Student: A methionine at the very tip of the target chain marks this site, leading into a lysine-rich strand. The target is a bacterial deoxyuridine 5'-triphosphate nucleotidohydrolase: MLTLKMKKMRPGAIIPKRATAGSAGLDLCACTEGEVVLKAGKRTVIPTGIAIAIENNETAAFIYARSGLGIKHGISLSNGVGVIDSDYRGEICVGLINTSNEDYAIQPGERIAQLVLAPVIPAEPTEVETLDETERGAGGFGSTGR

The starting design is a 75-residue minibinder: SYEDFSIEELMDVLRRLVPGSEVEVEREGDFFVIQFSFNIRGDEYAYLFSGPGSDEEIRRILRKLIREVRELLRR

Structure prediction before any mutation:
């Protein structure tokens, strides 16, 4: 069973919502007092004003970039993909990097990232000396023909 | 205890506990979604529960929500 509890931590925060019914993620919006100019080639950290709780350790929340910001303005996540552990209760902040040659003004309430919930497996790593053989073995493509 | 309450009755309890709150329950086959948005003393919350389960599971979640809301109201 999936559980997501969300709380606004500061005035002006926007509860994450899906942009469309088919969206994989929930929009994360900037919670700032005014615009934040992200200069060309620079990084910043933008608060969302949102905290979340996921009541199991087999689900994690991930922060992904918005395609519109990346494609149109060269704004991506500083860390590629954010990972929010199931026990983190602090404010979600989004690190952004401007990879373009132009400054970008981040407006209050602007959708700057998306939150995606996905299952994770807390596997216990075990070192072995050998691996079982399979039909594919160490082969790449076409190991079964065609 | 709300053990004999229907899903709709439990939703009505939540709505009365927090005036202006919104609770919705949707089913599609064995899959359900519960959404509950509420504001207590200016703090805004949005809870989402989903997965496979019977009406009994939905009722258990709603009873748990009623208890959690009462705890929040006491703070």
């Amino acid at each position: 069973m999936l559980t997501l509890k969300m709380k606004k931590m500061r005035p002006g925060a926007i509860i994450p919502k899906r942009a469309t019914a088919g969206s994989a993620g929930l929009d994360l919006c900037a919670c700032t007092e005014g615009e934040v100019v992200l200069k060309a080639g620079k990084r910043t950290v933008i608060p969302t004003g949102i905290a979340i709780a996921i009541e199991n350790n087999e689900t994690a929340a991930f922060i992904y970039a918005r395609s519109g910001l990346g494609i149109k303005h060269g704004i991506s996540l500083s860390n590629g993909v954010g990972v929010i552990d199931s026990d983190y209760r602090g404010e979600i902040c989004v690190g952004l990097i401007n990879t373009s040659n132009e400054d970008y003004a981040i407006q209050p309430g602007e959708r700057i990232a998306q939150l995606v919930l996905a299952p994770v497996i807390p596997a216990e790593p075990t070192e072995v000396e050998t691996l079982d053989e399979t039909e594919r073995g160490a082969g790449g493509f076409g190991s079964t023909g065609r | 205890s709300y053990e004999d309450f229907s899903i709709e009755e439990l939703m009505d309890v939540l709505r009365r506990l927090v005036p202006g709150s919104e609770v919705e329950v949707e089913r599609e086959g064995d899959f359900f979604v519960i959404q509950f948005s509420f504001n207590i003393r200016g703090d805004e919350y949005a809870y989402l529960f989903s997965g496979p389960g019977s009406d009994e599971e939905i009722r258990r979640i709603l009873r748990k929500l009623i208890r959690e809301v009462r705890e929040l109201l006491r703070r």

Tutor: Every structure and binding effect here is computed rather than measured, so any could be mistaken.

Student: Binder Ser50, on strand 3, makes a backbone hydrogen bond with target Leu2. What does Ser50→Glu do?

Tutor: This mutant is predicted to bind worse, so the start remains the parent, our running best. It has no reliable modelled placement, leaving no contacts to explain why.

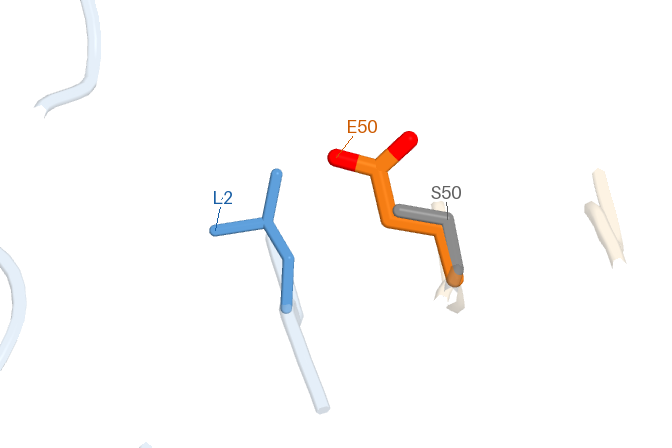
Ser50→Glu near target Leu2, laid onto the parent's pose, with the old side chain gray, the new orange and the target blue. Here and below, any dashes link polar atoms that lie close in one sampled model; the text counts only contacts that most of the models share.

Student: What about Phe49→Ser with Glu68→Asp? Phe49 rests against target Thr3, while Glu68 forms a salt bridge with target Lys5, near the target's like-charged Glu55.

Tutor: The pair is predicted to bind better and becomes the parent. Ser49 hydrogen-bonds to Thr3, which binder Tyr47 now also touches, though Ser50 loses its backbone bond. Asp68 keeps both charged neighbours. A small hydroxyl may suit threonine, but either substitution could be responsible.

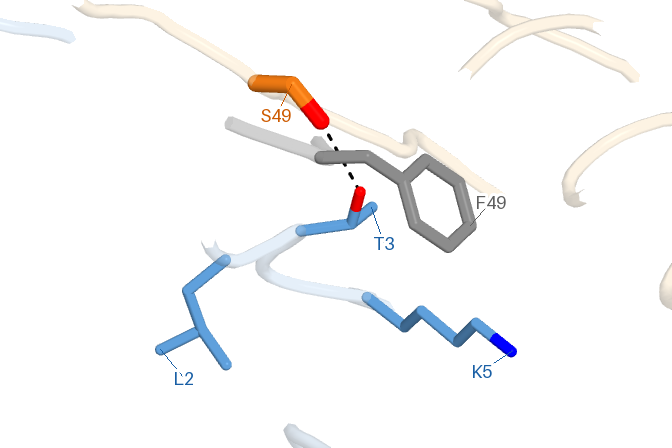
Phe49→Ser beside target Leu2, Thr3 and Lys5.

Student: In the binder's helix 2, Glu57 touches target Met1. How does Glu57→Pro fare?

Tutor: Predicted binding is about the same, and the parent stays. Proline still touches Met1, suggesting that this contact needs no charge.

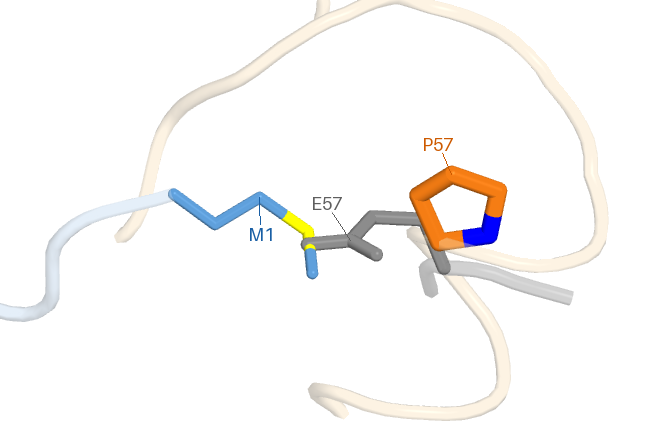
Glu57→Pro beside target Met1.

Student: Binder Tyr45 lies against target Lys7, and Ser50 now just grazes target Met1 and Arg18. What of Tyr45→Trp with Ser50→Gly?

Tutor: That mutant is predicted to bind much like the parent and is not kept. Trp45 still covers Lys7, so another aromatic ring seems acceptable. Binder Glu28 and Phe31 reach target Ala21 and Gly22, without evident benefit.

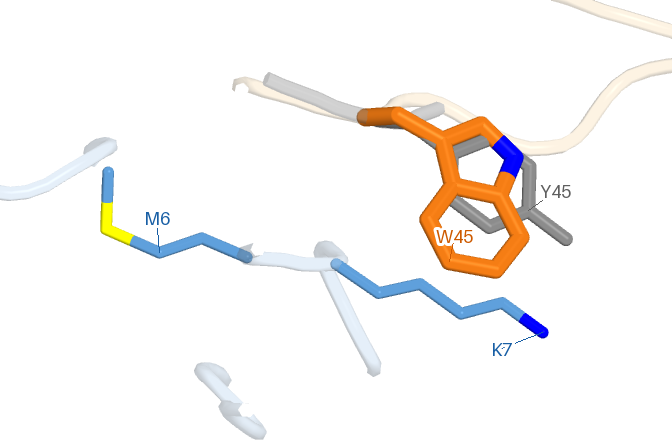
Tyr45→Trp beside target Met6 and Lys7.

Student: And Asp43→Gln? The aspartate, on strand 3, sits against target Lys7 in a salt bridge.

Tutor: It is predicted to bind far worse, so aspartate stays. The complex no longer has a dependable arrangement. Glutamine is neutral, and losing the attraction to lysine is a plausible cause.

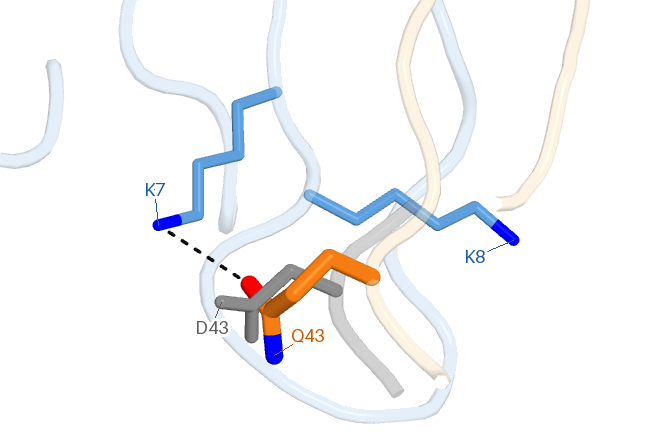
Asp43→Gln with target Lys7 and Lys8.

Student: Binder Glu44 meets target Lys8 through backbone pairing, packing and a salt bridge. Ala46 pairs with target Met6 and nestles against it and Ile15. What happens with Glu44→Trp and Ala46→Ile?

Tutor: Far worse binding is predicted, and both are dropped. Where this binder sits is uncertain. Lost charge or crowding by the larger side chains might disrupt the strand pairing.

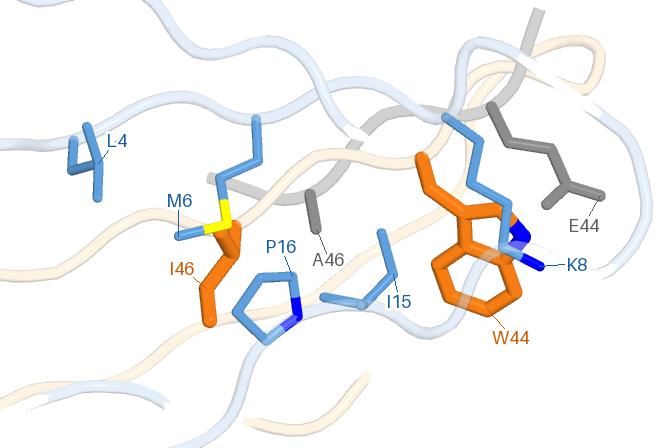
Glu44→Trp and Ala46→Ile among target Leu4, Met6, Lys8, Ile15 and Pro16.

Student: Back on helix 2, Glu57 contacts target Met1 and Leu65 brushes target Thr3. What about Glu57→Asp with Leu65→Glu?

Tutor: The prediction is essentially unchanged, so the parent stands. Asp57 retains Met1, while Glu65 finds no lasting partner. Perhaps little changes because leucine's contact is already faint.

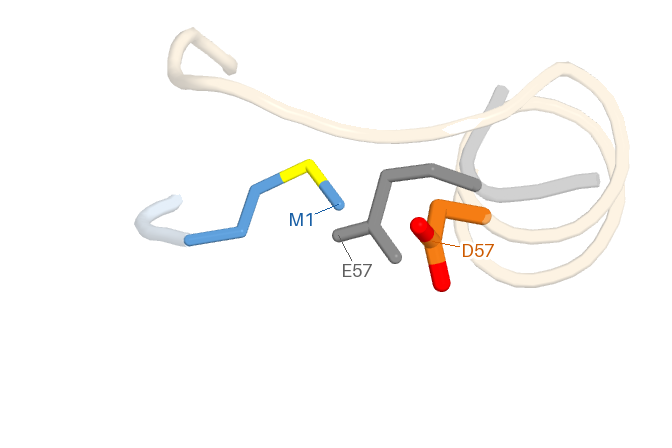
Glu57→Asp beside target Met1.

Student: Suppose Ser50→Glu comes with Ile61→Val. The serine skims target Met1 and Arg18, and the isoleucine, on helix 2, leans on Met1.

Tutor: This mutant is predicted to bind better and is the new parent. Glu50 pairs with the backbone of target Leu2 and forms a salt bridge with Arg18. Val61 keeps Met1, and binder Ser49 replaces Tyr47 in packing against target Thr3. The bridge may help, but Ser50→Glu alone fares worse in the starting design, so any benefit apparently depends on Val61 or the inherited substitutions.

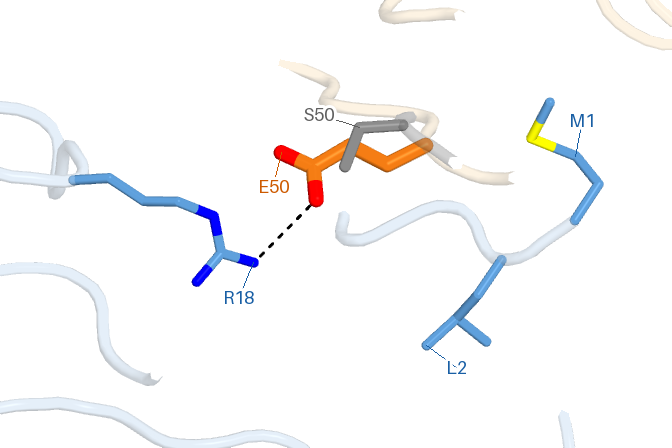
Ser50→Glu with target Met1, Leu2 and Arg18.

Student: What does Tyr45→Glu do, given that the ring lies along target Lys7?

Tutor: It is predicted to bind worse, and tyrosine remains. Glu45 still touches Lys7 but forms no salt bridge, and binder Asp68 loses its bridge to target Lys5. A ring may suit lysine's hydrocarbon stem better than an acid does.

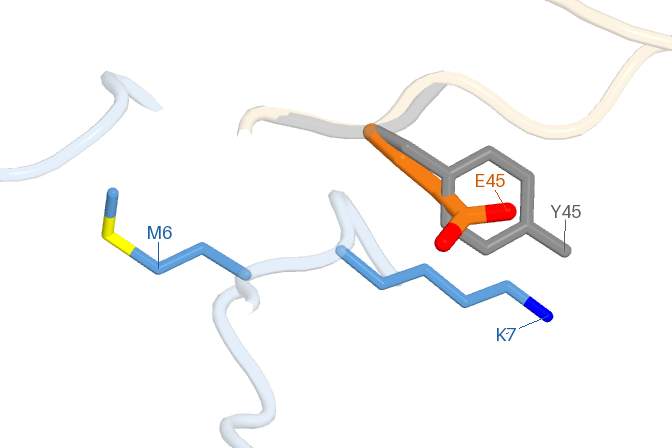
Tyr45→Glu beside target Met6 and Lys7.

Student: In this parent, Leu65 has no consistent contact with the target. How about Leu65→His?

Tutor: Better binding is predicted, so His65 joins the parent. It only grazes target Thr3, and the contacts do not really explain the gain.

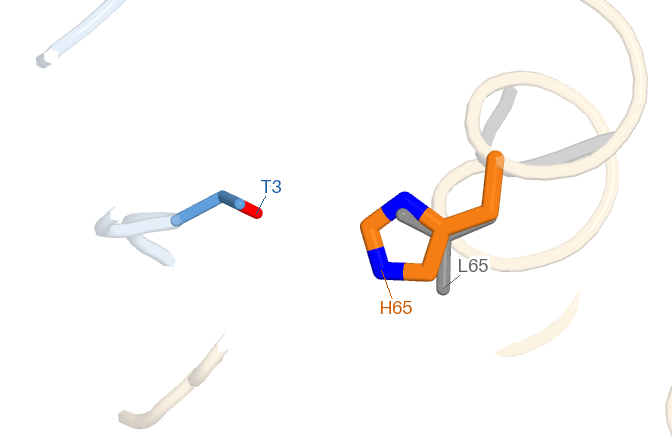
Leu65→His near target Thr3.

Student: Binder Ile34, on strand 2, touches target Met1. Lys64, on helix 2, bridges to target Glu55 near the target's Lys5. What follows from Ile34→Gly with Lys64→Arg?

Tutor: The mutant is predicted to bind far worse and is set aside. Gly34 loses Met1, Arg64 merely brushes target Thr3, and binder Asp43 loses its bridge to target Lys7. Glycine may also loosen the binder's sheet, but the two effects cannot be separated.

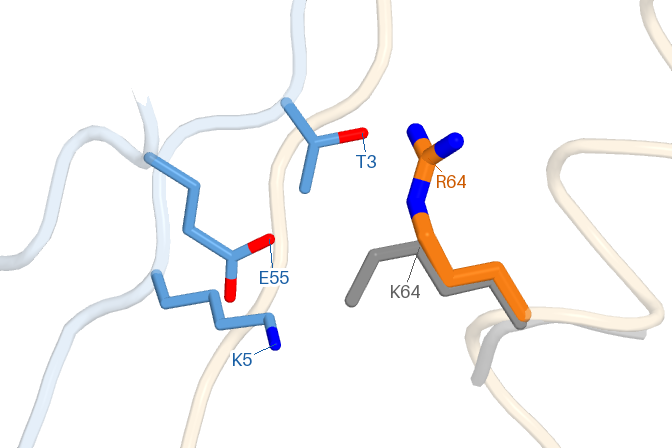
Lys64→Arg with target Thr3, Lys5 and Glu55.

Student: And Ser37→Pro with Glu50→Ala? Ser37, on strand 2, has no regular target partner, while Glu50 holds target Leu2 and Arg18.

Tutor: Together they are predicted to bind worse, so neither is kept. Ala50 preserves the backbone bond but loses the Arg18 bridge. That loss could be the cause, or Pro37, still without a target partner, could distort its strand.

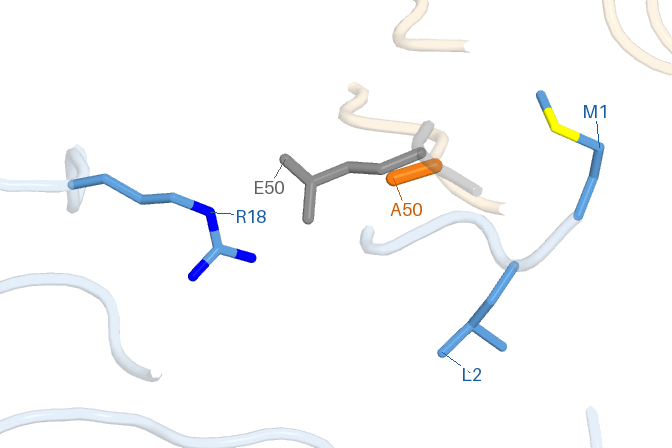
Glu50→Ala with target Met1, Leu2 and Arg18.

Student: What about Asp43→Glu, at the salt bridge with target Lys7?

Tutor: Predicted binding hardly moves, and the parent keeps Asp43. Glutamate maintains both packing and bridge. Set beside the glutamine mutant, this suggests that charge matters more than length.

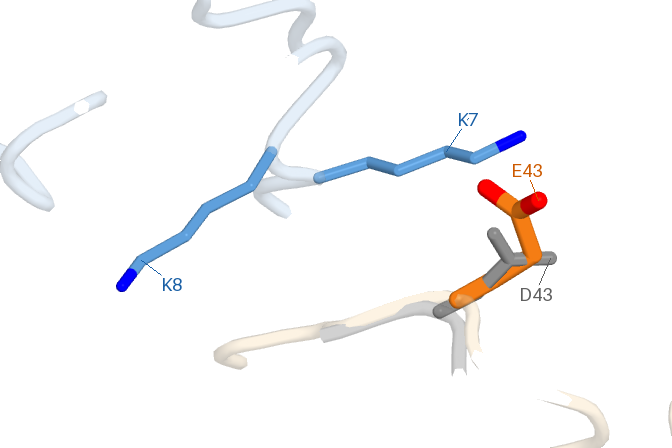
Asp43→Glu with target Lys7 and Lys8.

Student: Binder Tyr47, on strand 3, rests on target Lys5. How does Tyr47→Leu turn out?

Tutor: It is predicted to bind far worse, so tyrosine stays. Leucine still touches Lys5, and the contacts alone do not account for the drop. Possibly the broad ring or its hydroxyl offers something leucine cannot.

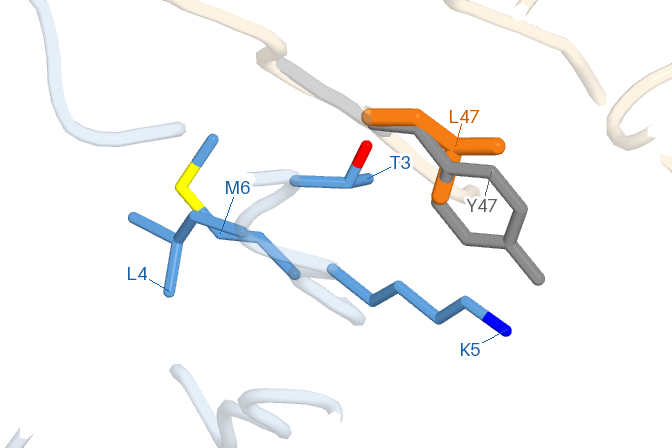
Tyr47→Leu along target Thr3, Leu4, Lys5 and Met6.

Student: What if Tyr45→Asp replaces the ring against target Lys7?

Tutor: The prediction is far worse binding, and the parent is unchanged. Asp45 scarcely reaches target Met6 and Lys7, and binder Asp43 stops packing against Lys7. Being shorter than glutamate, aspartate probably replaces even less of the ring's surface.

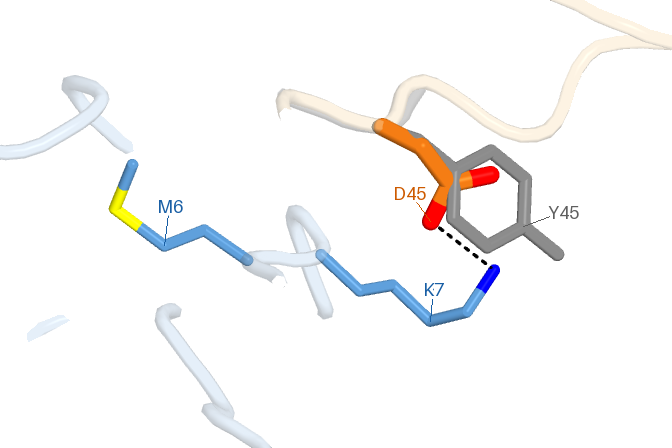
Tyr45→Asp beside target Met6 and Lys7.

Student: Consider Asp43→Glu with His65→Met. The aspartate bridges to target Lys7, and the histidine lightly touches target Thr3.

Tutor: This mutant is predicted to bind worse and is not carried forward. Both contacts persist, but the hydrogen bond to target Leu2's backbone now comes from binder Ser49 instead of Glu50. Since Asp43→Glu alone changes little, methionine is the likelier cause.

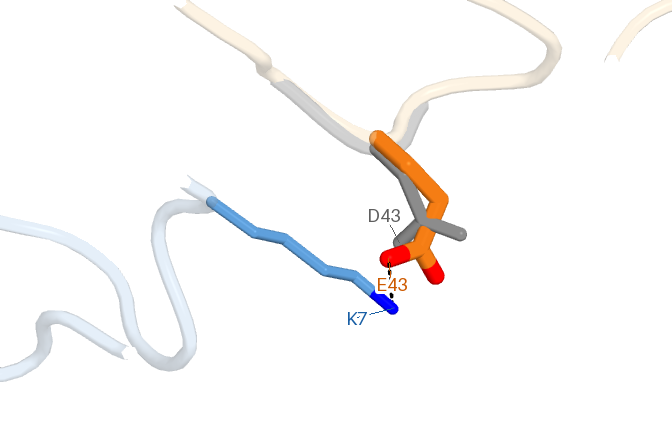
Asp43→Glu beside target Lys7.

Student: Binder Glu44 has its backbone bond and salt bridge with target Lys8, and Leu48 pairs with target Leu4. What do Glu44→His and Leu48→Ala give?

Tutor: They give a mutant predicted to bind far worse, so the parent holds. Both backbone pairings survive, and His44 touches target Lys8 and Ile15, but the salt bridge is gone. Backbone pairing seems insufficient, and either the charge or leucine's bulk may be missed.

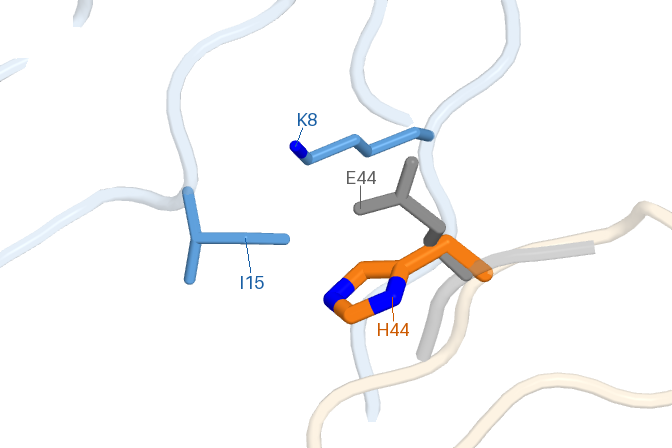
Glu44→His with target Lys8 and Ile15.

Student: How about Asp43→Glu with Tyr45→Phe, where both old residues contact target Lys7?

Tutor: It is predicted to bind about as well, and does not replace the parent. Glu43 keeps the bridge and Phe45 the packing, which suggests that Tyr45's hydroxyl is dispensable.

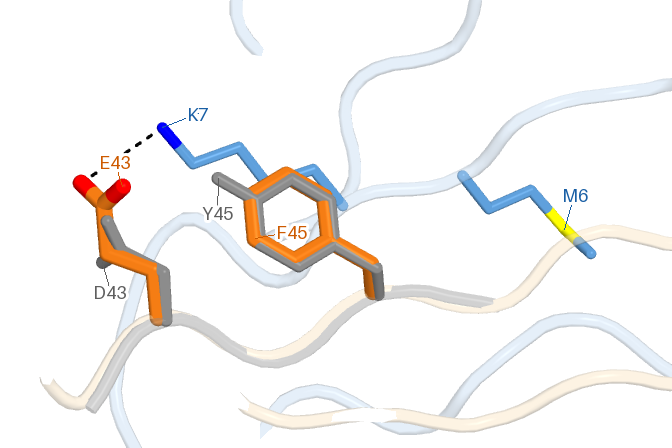
Asp43→Glu and Tyr45→Phe beside target Met6 and Lys7.

Student: And Asp43→Tyr with Glu50→Ile? Those acids pair with target Lys7 and Arg18, respectively.

Tutor: Worse binding is predicted, and neither is adopted. Tyr43 lies against Lys7 and Ile50 keeps the backbone bond to target Leu2, but both salt bridges vanish, which probably explains the decline.

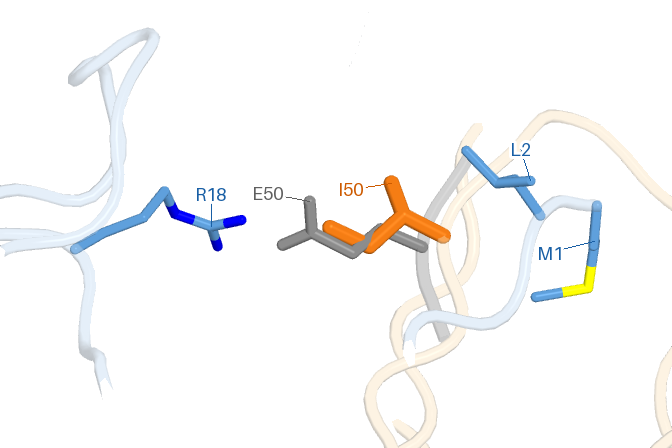
Glu50→Ile with target Met1, Leu2 and Arg18.

Student: Which design comes out best overall?

Tutor: The one carrying Phe49→Ser, Ser50→Glu, Ile61→Val, Leu65→His and Glu68→Asp. It is predicted to bind far better than the start, with a confidently modelled interface: SYEDFSIEELMDVLRRLVPGSEVEVEREGDFFVIQFSFNIRGDEYAYLSEGPGSDEEIRRVLRKHIRDVRELLRR

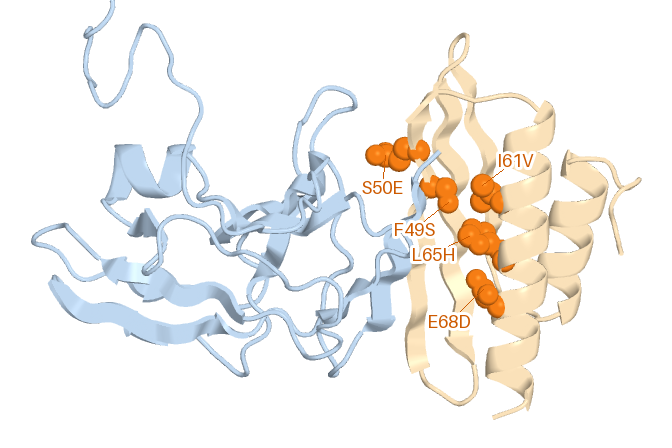
The final complex, with the target pale blue, the binder pale orange and side chains that differ from the start as orange spheres.

Student: So what does this target want from a binder?

Tutor: The predictions favor a strand whose positions 44, 46, 48 and 50 pair with the backbone of target Lys8, Met6, Leu4 and Leu2. Acids face the target's positive charges: Asp or Glu at 43 for Lys7, Glu44 for Lys8, Asp68 for Lys5 and, in suitable surroundings, Glu50 for Arg18. Binder Lys64 answers target Glu55.

They also favor an aromatic ring at 45 and tyrosine at 47, lying against the target's lysines. Binder Phe32, Ile34 and Val61 gather around target Met1, Ala46 touches target Ile15, and Ser49 bonds to target Thr3. Histidine is preferred at 65, for unclear reasons.

The clearest things to avoid are neutralizing position 43, putting an acid at 45 and placing leucine at 47. Paired substitutions also caution, less certainly, against removing the acid at 44 or 50, enlarging Ala46, and trimming Ile34 or Leu48.